Our target is the PTS lactose/cellobiose transporter subunit IIA from Enterobacterales.

Target sequence: MDMEATVMELIINAGESRSLAMQALQAARKGVWQDVDRLMQDAADAAKRAHDVQTMLIGMAEGCGKV

Starting nanobody, numbered sequentially: QVQLVESGGGLVQAGDSLRLSCAASGRTDSPYPMGWFRQALGKEREFVAVISGYTGSTYYTDSVKGRFTISRDNAKNTVYLQMNSLKPEDTAVYYCARLGKNYSGGFYNEKNYDYWGQGTQVTVSS

Folding the sequences together gives this model.
Amino acid sequence: MDMEATVMELIINAGESRSLAMQALQAARKGVWQDVDRLMQDAADAAKRAHDVQTMLIGMAEGCGKV
Amino acid sequence: QVQLVESGGGLVQAGDSLRLSCAASGRTDSPYPMGWFRQALGKEREFVAVISGYTGSTYYTDSVKGRFTISRDNAKNTVYLQMNSLKPEDTAVYYCARLGKNYSGGFYNEKNYDYWGQGTQVTVSS
């Protein structure tokens, strides 16, 4: 149970979601709409992973460092 | 398809530095997270470091923190591992790998990486 590793997992997935959404914006500016759909789906998938990690992190903090 | 090629390995003395490179070719317009793993003779392959795609956030296994630095140059599609203060225990084949989109069990689990390089040998003599 490495909290620092779990925080990094959150950072990686949230960062990937943001990066993919920015790429989708760039594809939309170029009019490449099939790329937009794919990139937005990939961004949504990364956001879901980040949410699942965040839920786990909240559980760890409640068990370890409650105030 | 993505191809990964490691370079920069070699034989060095304890205390020396070495810089590994991982050049990616093929479909390179996606900023996927990249990692380094190593496998010492007779041991299982172990996680060393990971760098996020776009943000550049990094994480290291405990045994290399403060000595190794992972970085990337997206313009060159290359990831680096700067290894300082090398120890004989760092002797291994070093692999770079790309983290897959549909993973579970975390970035330190080699099963979550979908592309791997051939590896480069690092040998640190005492």

Every structure and binding outcome here is computed rather than measured.

## Candidate 1

We mutate the binder's Tyr54 to Val in CDR2 and Ser104 to Lys in CDR3. Tyr54 rests against target Ser19; Ser104 has no steady partner. Predicted binding is better than that of the starting design, so this becomes the parent, the design we build on.

The pose shifts. Val54 meets target Glu16 and Leu20, binder Ser52 gains a hydrogen bond to Glu16, and Lys104 grazes target Asp52 and Met56. The smaller valine may reseat CDR2, but we cannot separate the two mutations.

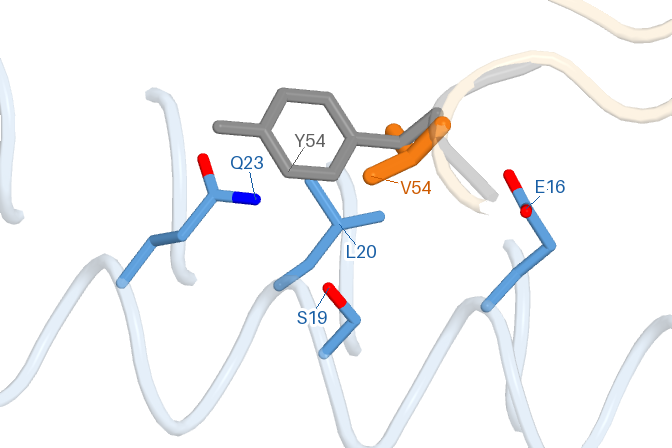
Tyr54 to Val near target Glu16, Ser19 and Leu20, with the old binder overlaid on the new pose (old side chain gray, new orange, target blue). Throughout, dashed lines are the polar contacts of just the one model drawn; only those that persist from model to model count as bonds in the text.

## Candidate 2

Next is Thr55 to Arg in CDR2, where threonine touches target Glu16 and hydrogen-bonds to it through both backbone and side chain. Relative to the parent, predicted binding is essentially unchanged, and the parent stays.

Arginine keeps the backbone bond and reaches target Gly15, perhaps offsetting the lost side-chain bond.

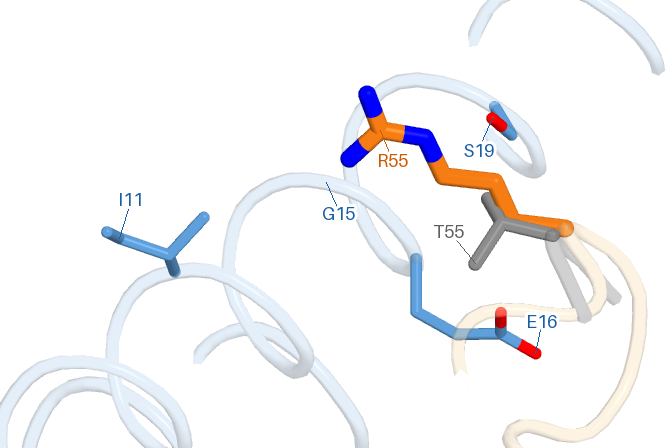
Thr55 to Arg beside target Gly15 and Glu16.

## Candidate 3

In CDR3 we try Tyr103 to Lys. The tyrosine hydrogen-bonds to target Glu9 and lies against Glu9, Arg49 and Val53. Compared with the parent, the mutation produces far looser predicted binding.

No reliable pose emerges. Lysine might seem to suit Glu9, but it probably cannot replace the ring's packing.

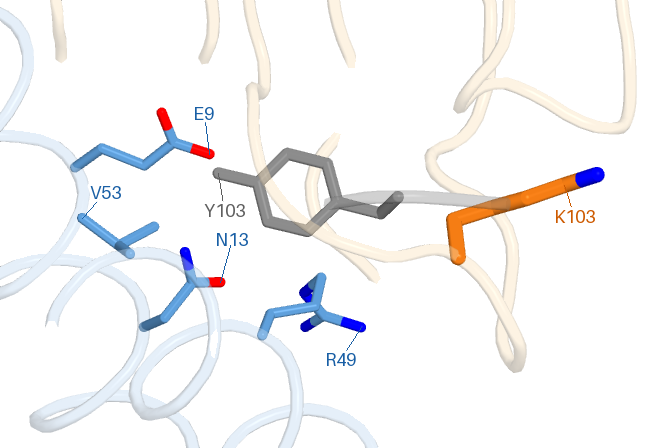
Tyr103 to Lys with target Glu9, Arg49 and Val53.

## Candidate 4

Now take Pro33 to Phe in CDR1, where proline touches target Arg49. Predicted affinity improves greatly, and this becomes the parent.

The ring spreads over target Ile12, Asn13 and Glu16. Binder residues 53 to 55 lose their backbone bonds to Glu16, so covering this helix surface apparently outweighs them.

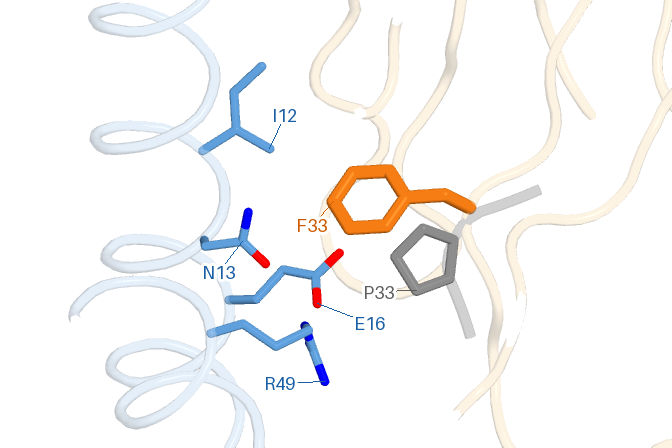
Pro33 to Phe among target Ile12, Asn13, Glu16 and Arg49.

## Candidate 5

We pair Tyr103 to Trp with Phe107 to Lys in CDR3. Both old residues touch and hydrogen-bond to target Glu9; Tyr103 also meets target Asn13 and Arg49, and Phe107 target Ile12. Predicted binding is far worse than the parent's.

The binder cannot be placed with confidence. Tryptophan lacks the hydroxyl and lysine puts charge near a hydrophobic residue; either could be responsible.

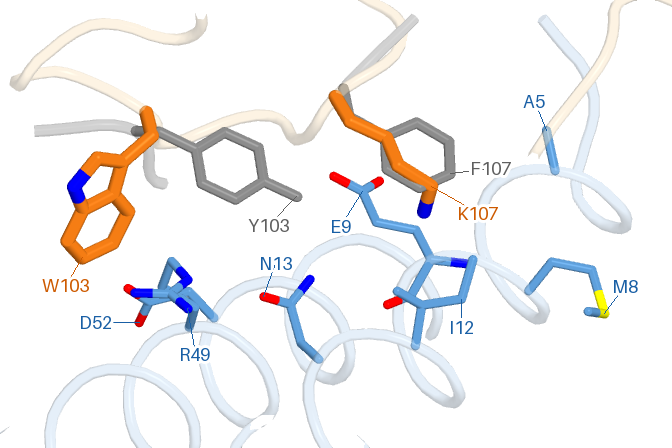
Tyr103 to Trp and Phe107 to Lys, overlaid on the parent's pose, near target Glu9, Ile12 and Asn13.

## Candidate 6

Here Ser30 to Lys in CDR1 accompanies Thr55 to Ser. Ser30 brushes target Asp42, and Thr55 leans on target Glu16. Relative to the parent, modelled binding deteriorates.

Yet Lys30 forms salt bridges with target Asp42 and Asp45, and Ser55 hydrogen-bonds to Glu16. The contacts don't explain the loss, though exposed salt bridges often contribute little.

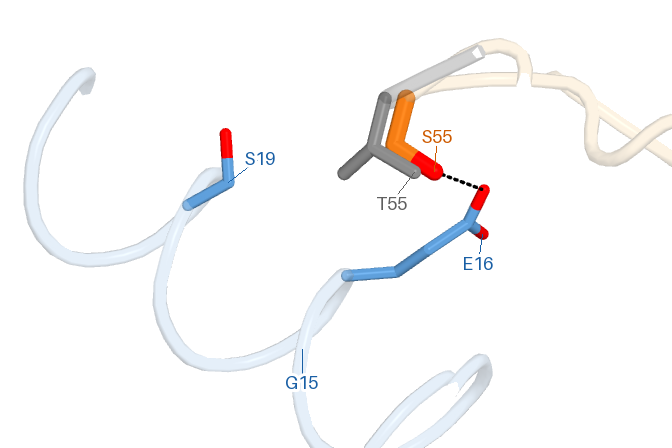
Thr55 to Ser beside target Gly15, Glu16 and Ser19.

## Candidate 7

We combine Tyr59 to Arg in CDR2 with Tyr108 to Trp in CDR3. Tyr59 covers target Ala5 and Met8; Tyr108 touches target Met1 and Ala5 and hydrogen-bonds to Thr6. The pair produces much looser predicted binding than the parent.

Trp108 reaches more of the target but loses the Thr6 bond, and Arg59 gives up Met8. Broader contact seemingly cannot replace what these tyrosines supply.

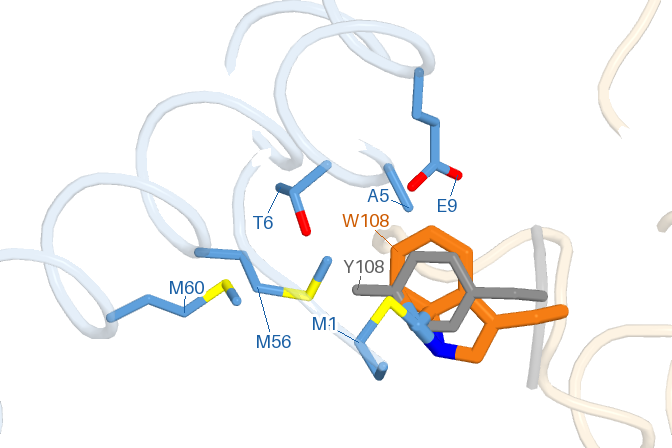
Tyr108 to Trp among target Ala5, Thr6, Glu9 and Met56.

## Candidate 8

Consider Pro31 to Arg, at a CDR1 position with no steady target contact. Predicted affinity is about the same, and we keep the parent.

Arginine makes a salt bridge with target Asp42, which may only repay the cost of shedding water.

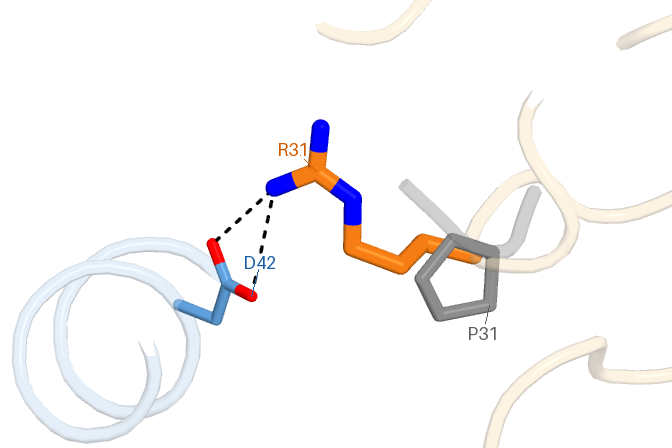
Pro31 to Arg beside target Asp42.

## Candidate 9

We try Ser30 to Val with Tyr103 to Val. Ser30 skims target Asp42, while Tyr103 bonds to target Glu9 and Asn13 and lies against Arg49. Computed binding is far worse than the parent's.

Val30 has no steady partner, and Val103 only grazes target Asp52. Valine is probably too short to do the tyrosine's job, although position 30 may contribute.

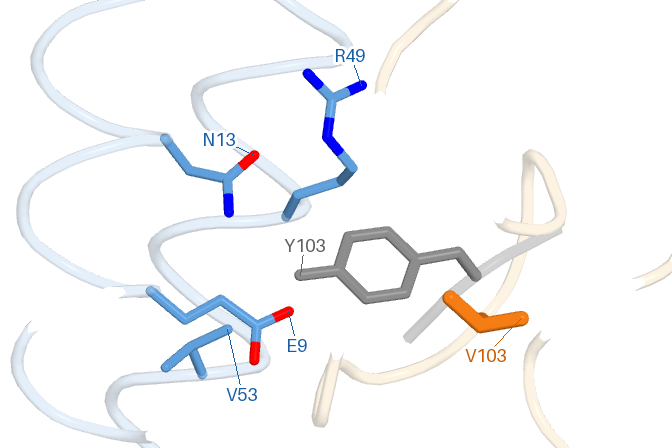
Tyr103 to Val with target Glu9, Asn13 and Arg49.

## Candidate 10

In CDR2 we mutate Ser52 to Arg. The serine touches target Glu16 and hydrogen-bonds to it. Against the parent, predicted binding deteriorates sharply.

Arginine forms a salt bridge with Glu16 but approaches the positive target Arg49, and binder Phe33 loses its Glu16 contact. Crowding and repulsion are plausible causes.

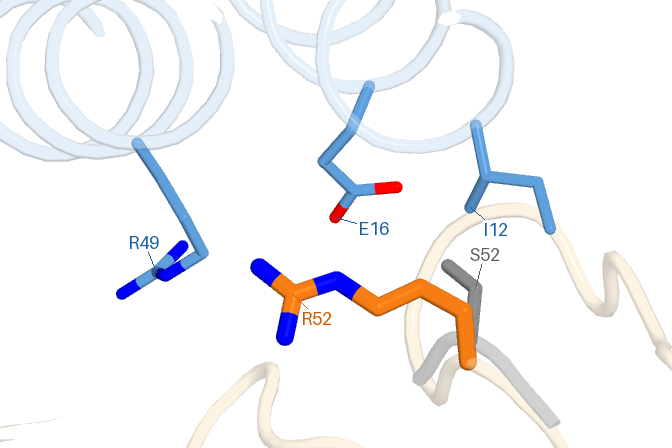
Ser52 to Arg among target Ile12, Glu16 and Arg49.

## Candidate 11

Next come Val54 to Asn and Thr55 to Ile. Both old residues touch target Glu16, and Val54 also meets Leu20. Together the mutations produce roughly equivalent predicted binding, so the parent stays.

Asn54 hydrogen-bonds to target Ser19 and Gln23, and Ile55 covers target Gly15, Glu16 and Ser19. Binder Phe33 loses target Asn13, so gains and losses may cancel.

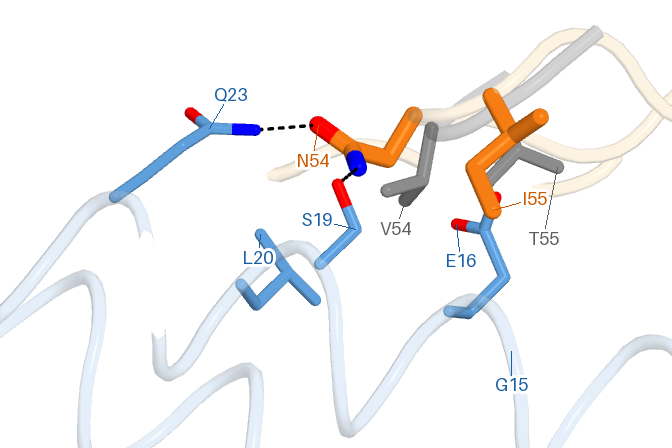
Val54 to Asn and Thr55 to Ile along target Gly15, Glu16, Ser19 and Gln23.

## Candidate 12

Now Thr55 to Ile comes with Gly100 to Pro in CDR3. Thr55 rests on target Glu16; Gly100 has no steady target contact. Predicted affinity improves, and we carry both mutations forward.

Ile55 lies over target Gly15 and Ser19, with a backbone bond to Glu16, while binder Ser30 and Lys101 engage target Asp42. Pro100 has no steady partner but may stiffen the loop. Neither mutation is tested alone.

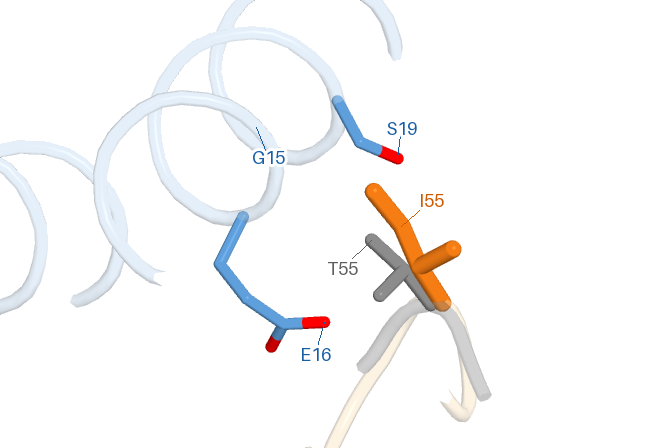
Thr55 to Ile beside target Gly15, Glu16 and Ser19.

## Candidate 13

In CDR3 we make Gly106 to Ser and Phe107 to Asp. Both old backbones hydrogen-bond to target Glu9, and the ring presses against it. Predicted binding is far worse than the parent's.

There is no trustworthy pose. Aspartate may repel Glu9, and serine may disturb a turn that needs glycine.

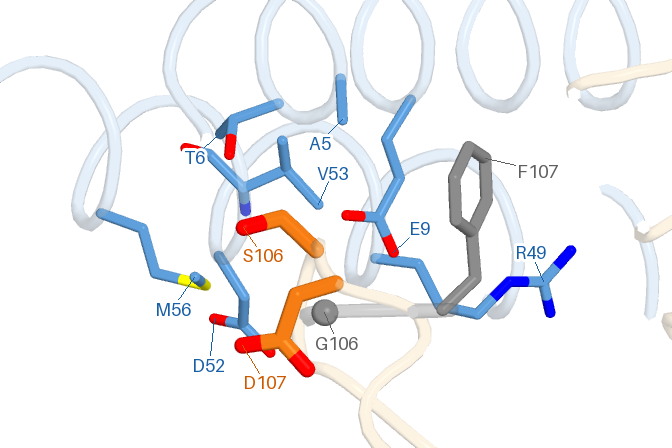
Gly106 to Ser and Phe107 to Asp, overlaid on the parent's pose, near target Ala5, Thr6 and Glu9.

## Candidate 14

We trim Ile55 to Val, where isoleucine covers target Gly15 and Ser19. Modelled binding stays about level, and we retain the parent.

Valine keeps the backbone bond to target Glu16 and now leans on that residue, apparently an even exchange.

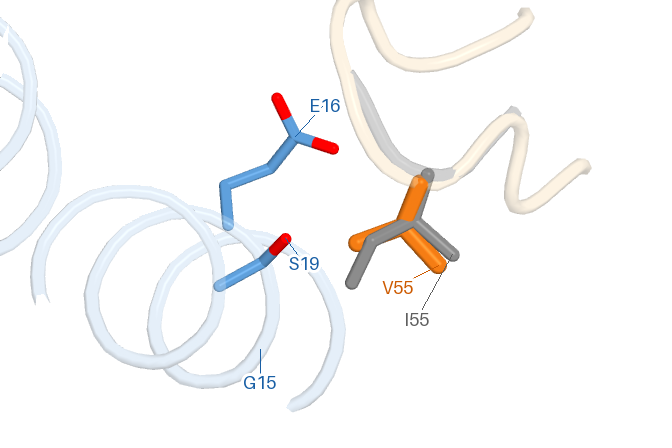
Ile55 to Val beside target Gly15, Glu16 and Ser19.

## Candidate 15

Take Gly105 to Asp in CDR3, where glycine lightly touches target Glu9, Val53 and Met56. This produces looser predicted binding than the parent.

Aspartate only brushes Met56, and binder Gly106 loses its backbone bond to Glu9. Added bulk or negative charge may nudge the loop away.

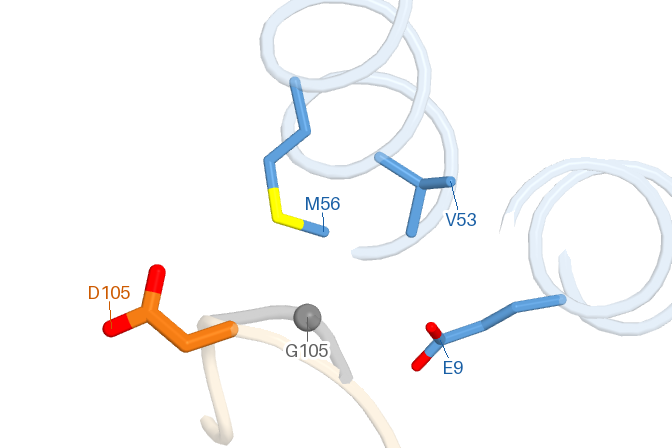
Gly105 to Asp near target Glu9, Val53 and Met56.

## Candidate 16

We pair Gly53 to Phe in CDR2 with Gly105 to Arg. Gly53 skims target Glu16, and Gly105 skims target Glu9, Val53 and Met56. Predicted affinity worsens greatly.

Arg105 settles against Val53 and Met56, but Phe53 gains nothing, and binder Ser30, Phe33 and Ile55 all lose contacts. One or both loops may need a glycine's small size or flexibility.

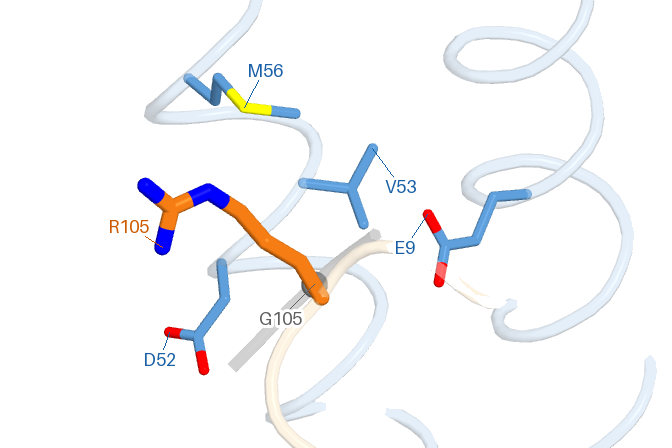
Gly105 to Arg near target Glu9, Val53 and Met56.

## Candidate 17

Here we have Ser52 to Tyr and Ile55 to Arg. Ser52 hydrogen-bonds to target Glu16, and Ile55 covers target Gly15 and Ser19. Relative to the parent, computed binding deteriorates severely.

Tyr52 bonds to target Asn13 and Arg49, and Arg55 forms a salt bridge with Glu16, but binder Phe33 leaves target Ile12 and Glu16. Since an earlier parent tolerates Arg55, bulk at 52 is the likelier cause.

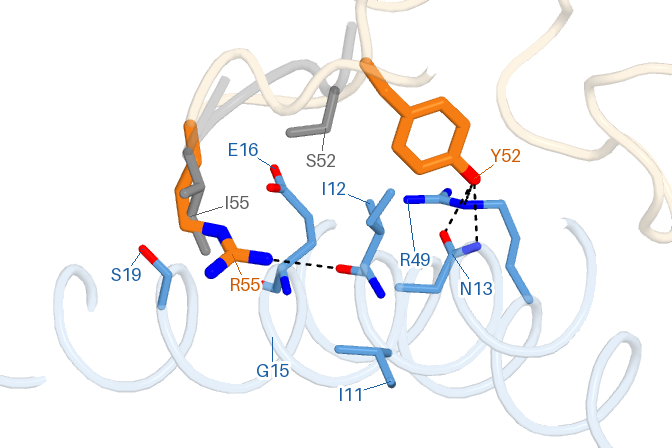
Ser52 to Tyr and Ile55 to Arg among target Ile12, Asn13, Glu16 and Arg49.

## Candidate 18

In CDR2 we try Val54 to Asn and Ser57 to Ala. Val54 touches target Glu16 and Leu20, and Ser57 touches target Ile12. Predicted binding is on par with the parent's, so the parent stays.

Asn54 retains Leu20 and the backbone bond to Glu16, and Ala57 still meets Ile12, suggesting that both positions have some latitude.

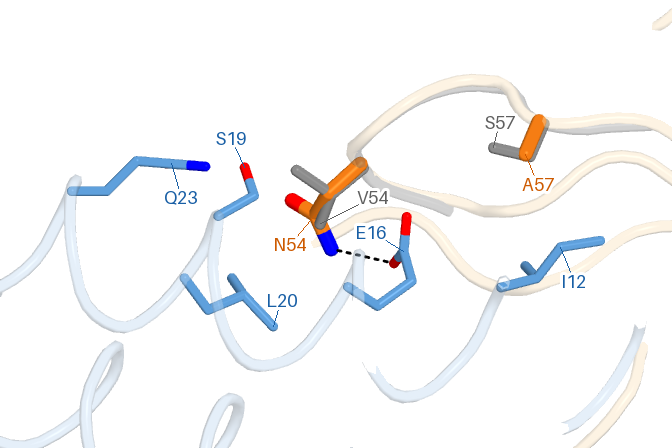
Val54 to Asn and Ser57 to Ala near target Ile12, Glu16 and Leu20.

## What this target wants

Our best design is candidate 12, predicted to bind far better than the start, with a confidently modelled interface. It carries Pro33 to Phe, Tyr54 to Val, Thr55 to Ile, Gly100 to Pro and Ser104 to Lys.

Final sequence: QVQLVESGGGLVQAGDSLRLSCAASGRTDSPYFMGWFRQALGKEREFVAVISGVIGSTYYTDSVKGRFTISRDNAKNTVYLQMNSLKPEDTAVYYCARLPKNYKGGFYNEKNYDYWGQGTQVTVSS

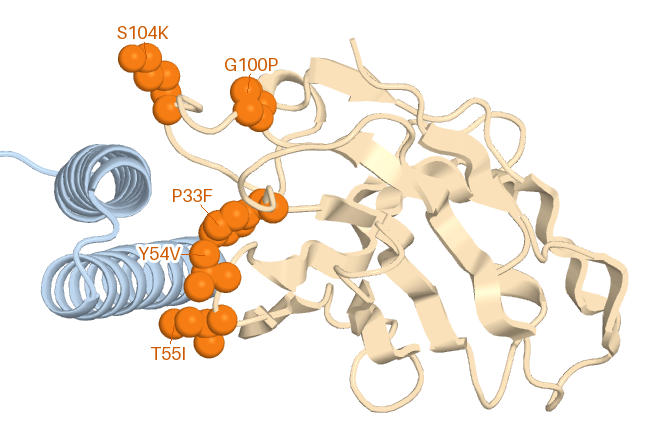
The final complex, with the target pale blue, the binder pale orange and the mutated side chains as orange spheres.

The predictions favor a binder that grips one target helix around Glu9 and Glu16. At Glu9, they favor the ring and hydroxyl of binder Tyr103, with Gly105, Gly106 and Phe107 preserving the loop's backbone bonds. Binder Tyr59 and Tyr108 extend the interface over target Ala5 and are best kept.

At Glu16, they favor a phenyl ring at binder position 33, which also covers target Ile12, and a small hydrogen-bonding serine at 52. Binder positions 54, 55 and 57 are more forgiving, accepting valine or asparagine, isoleucine or valine, and serine or alanine, respectively.

They argue against bulk at 52, replacing Tyr103, and charge at 105 or probably 107. New salt bridges from CDR1 to target Asp42 and Asp45 show no predicted benefit here, so fitting the helix surface looks more promising than adding charge pairs.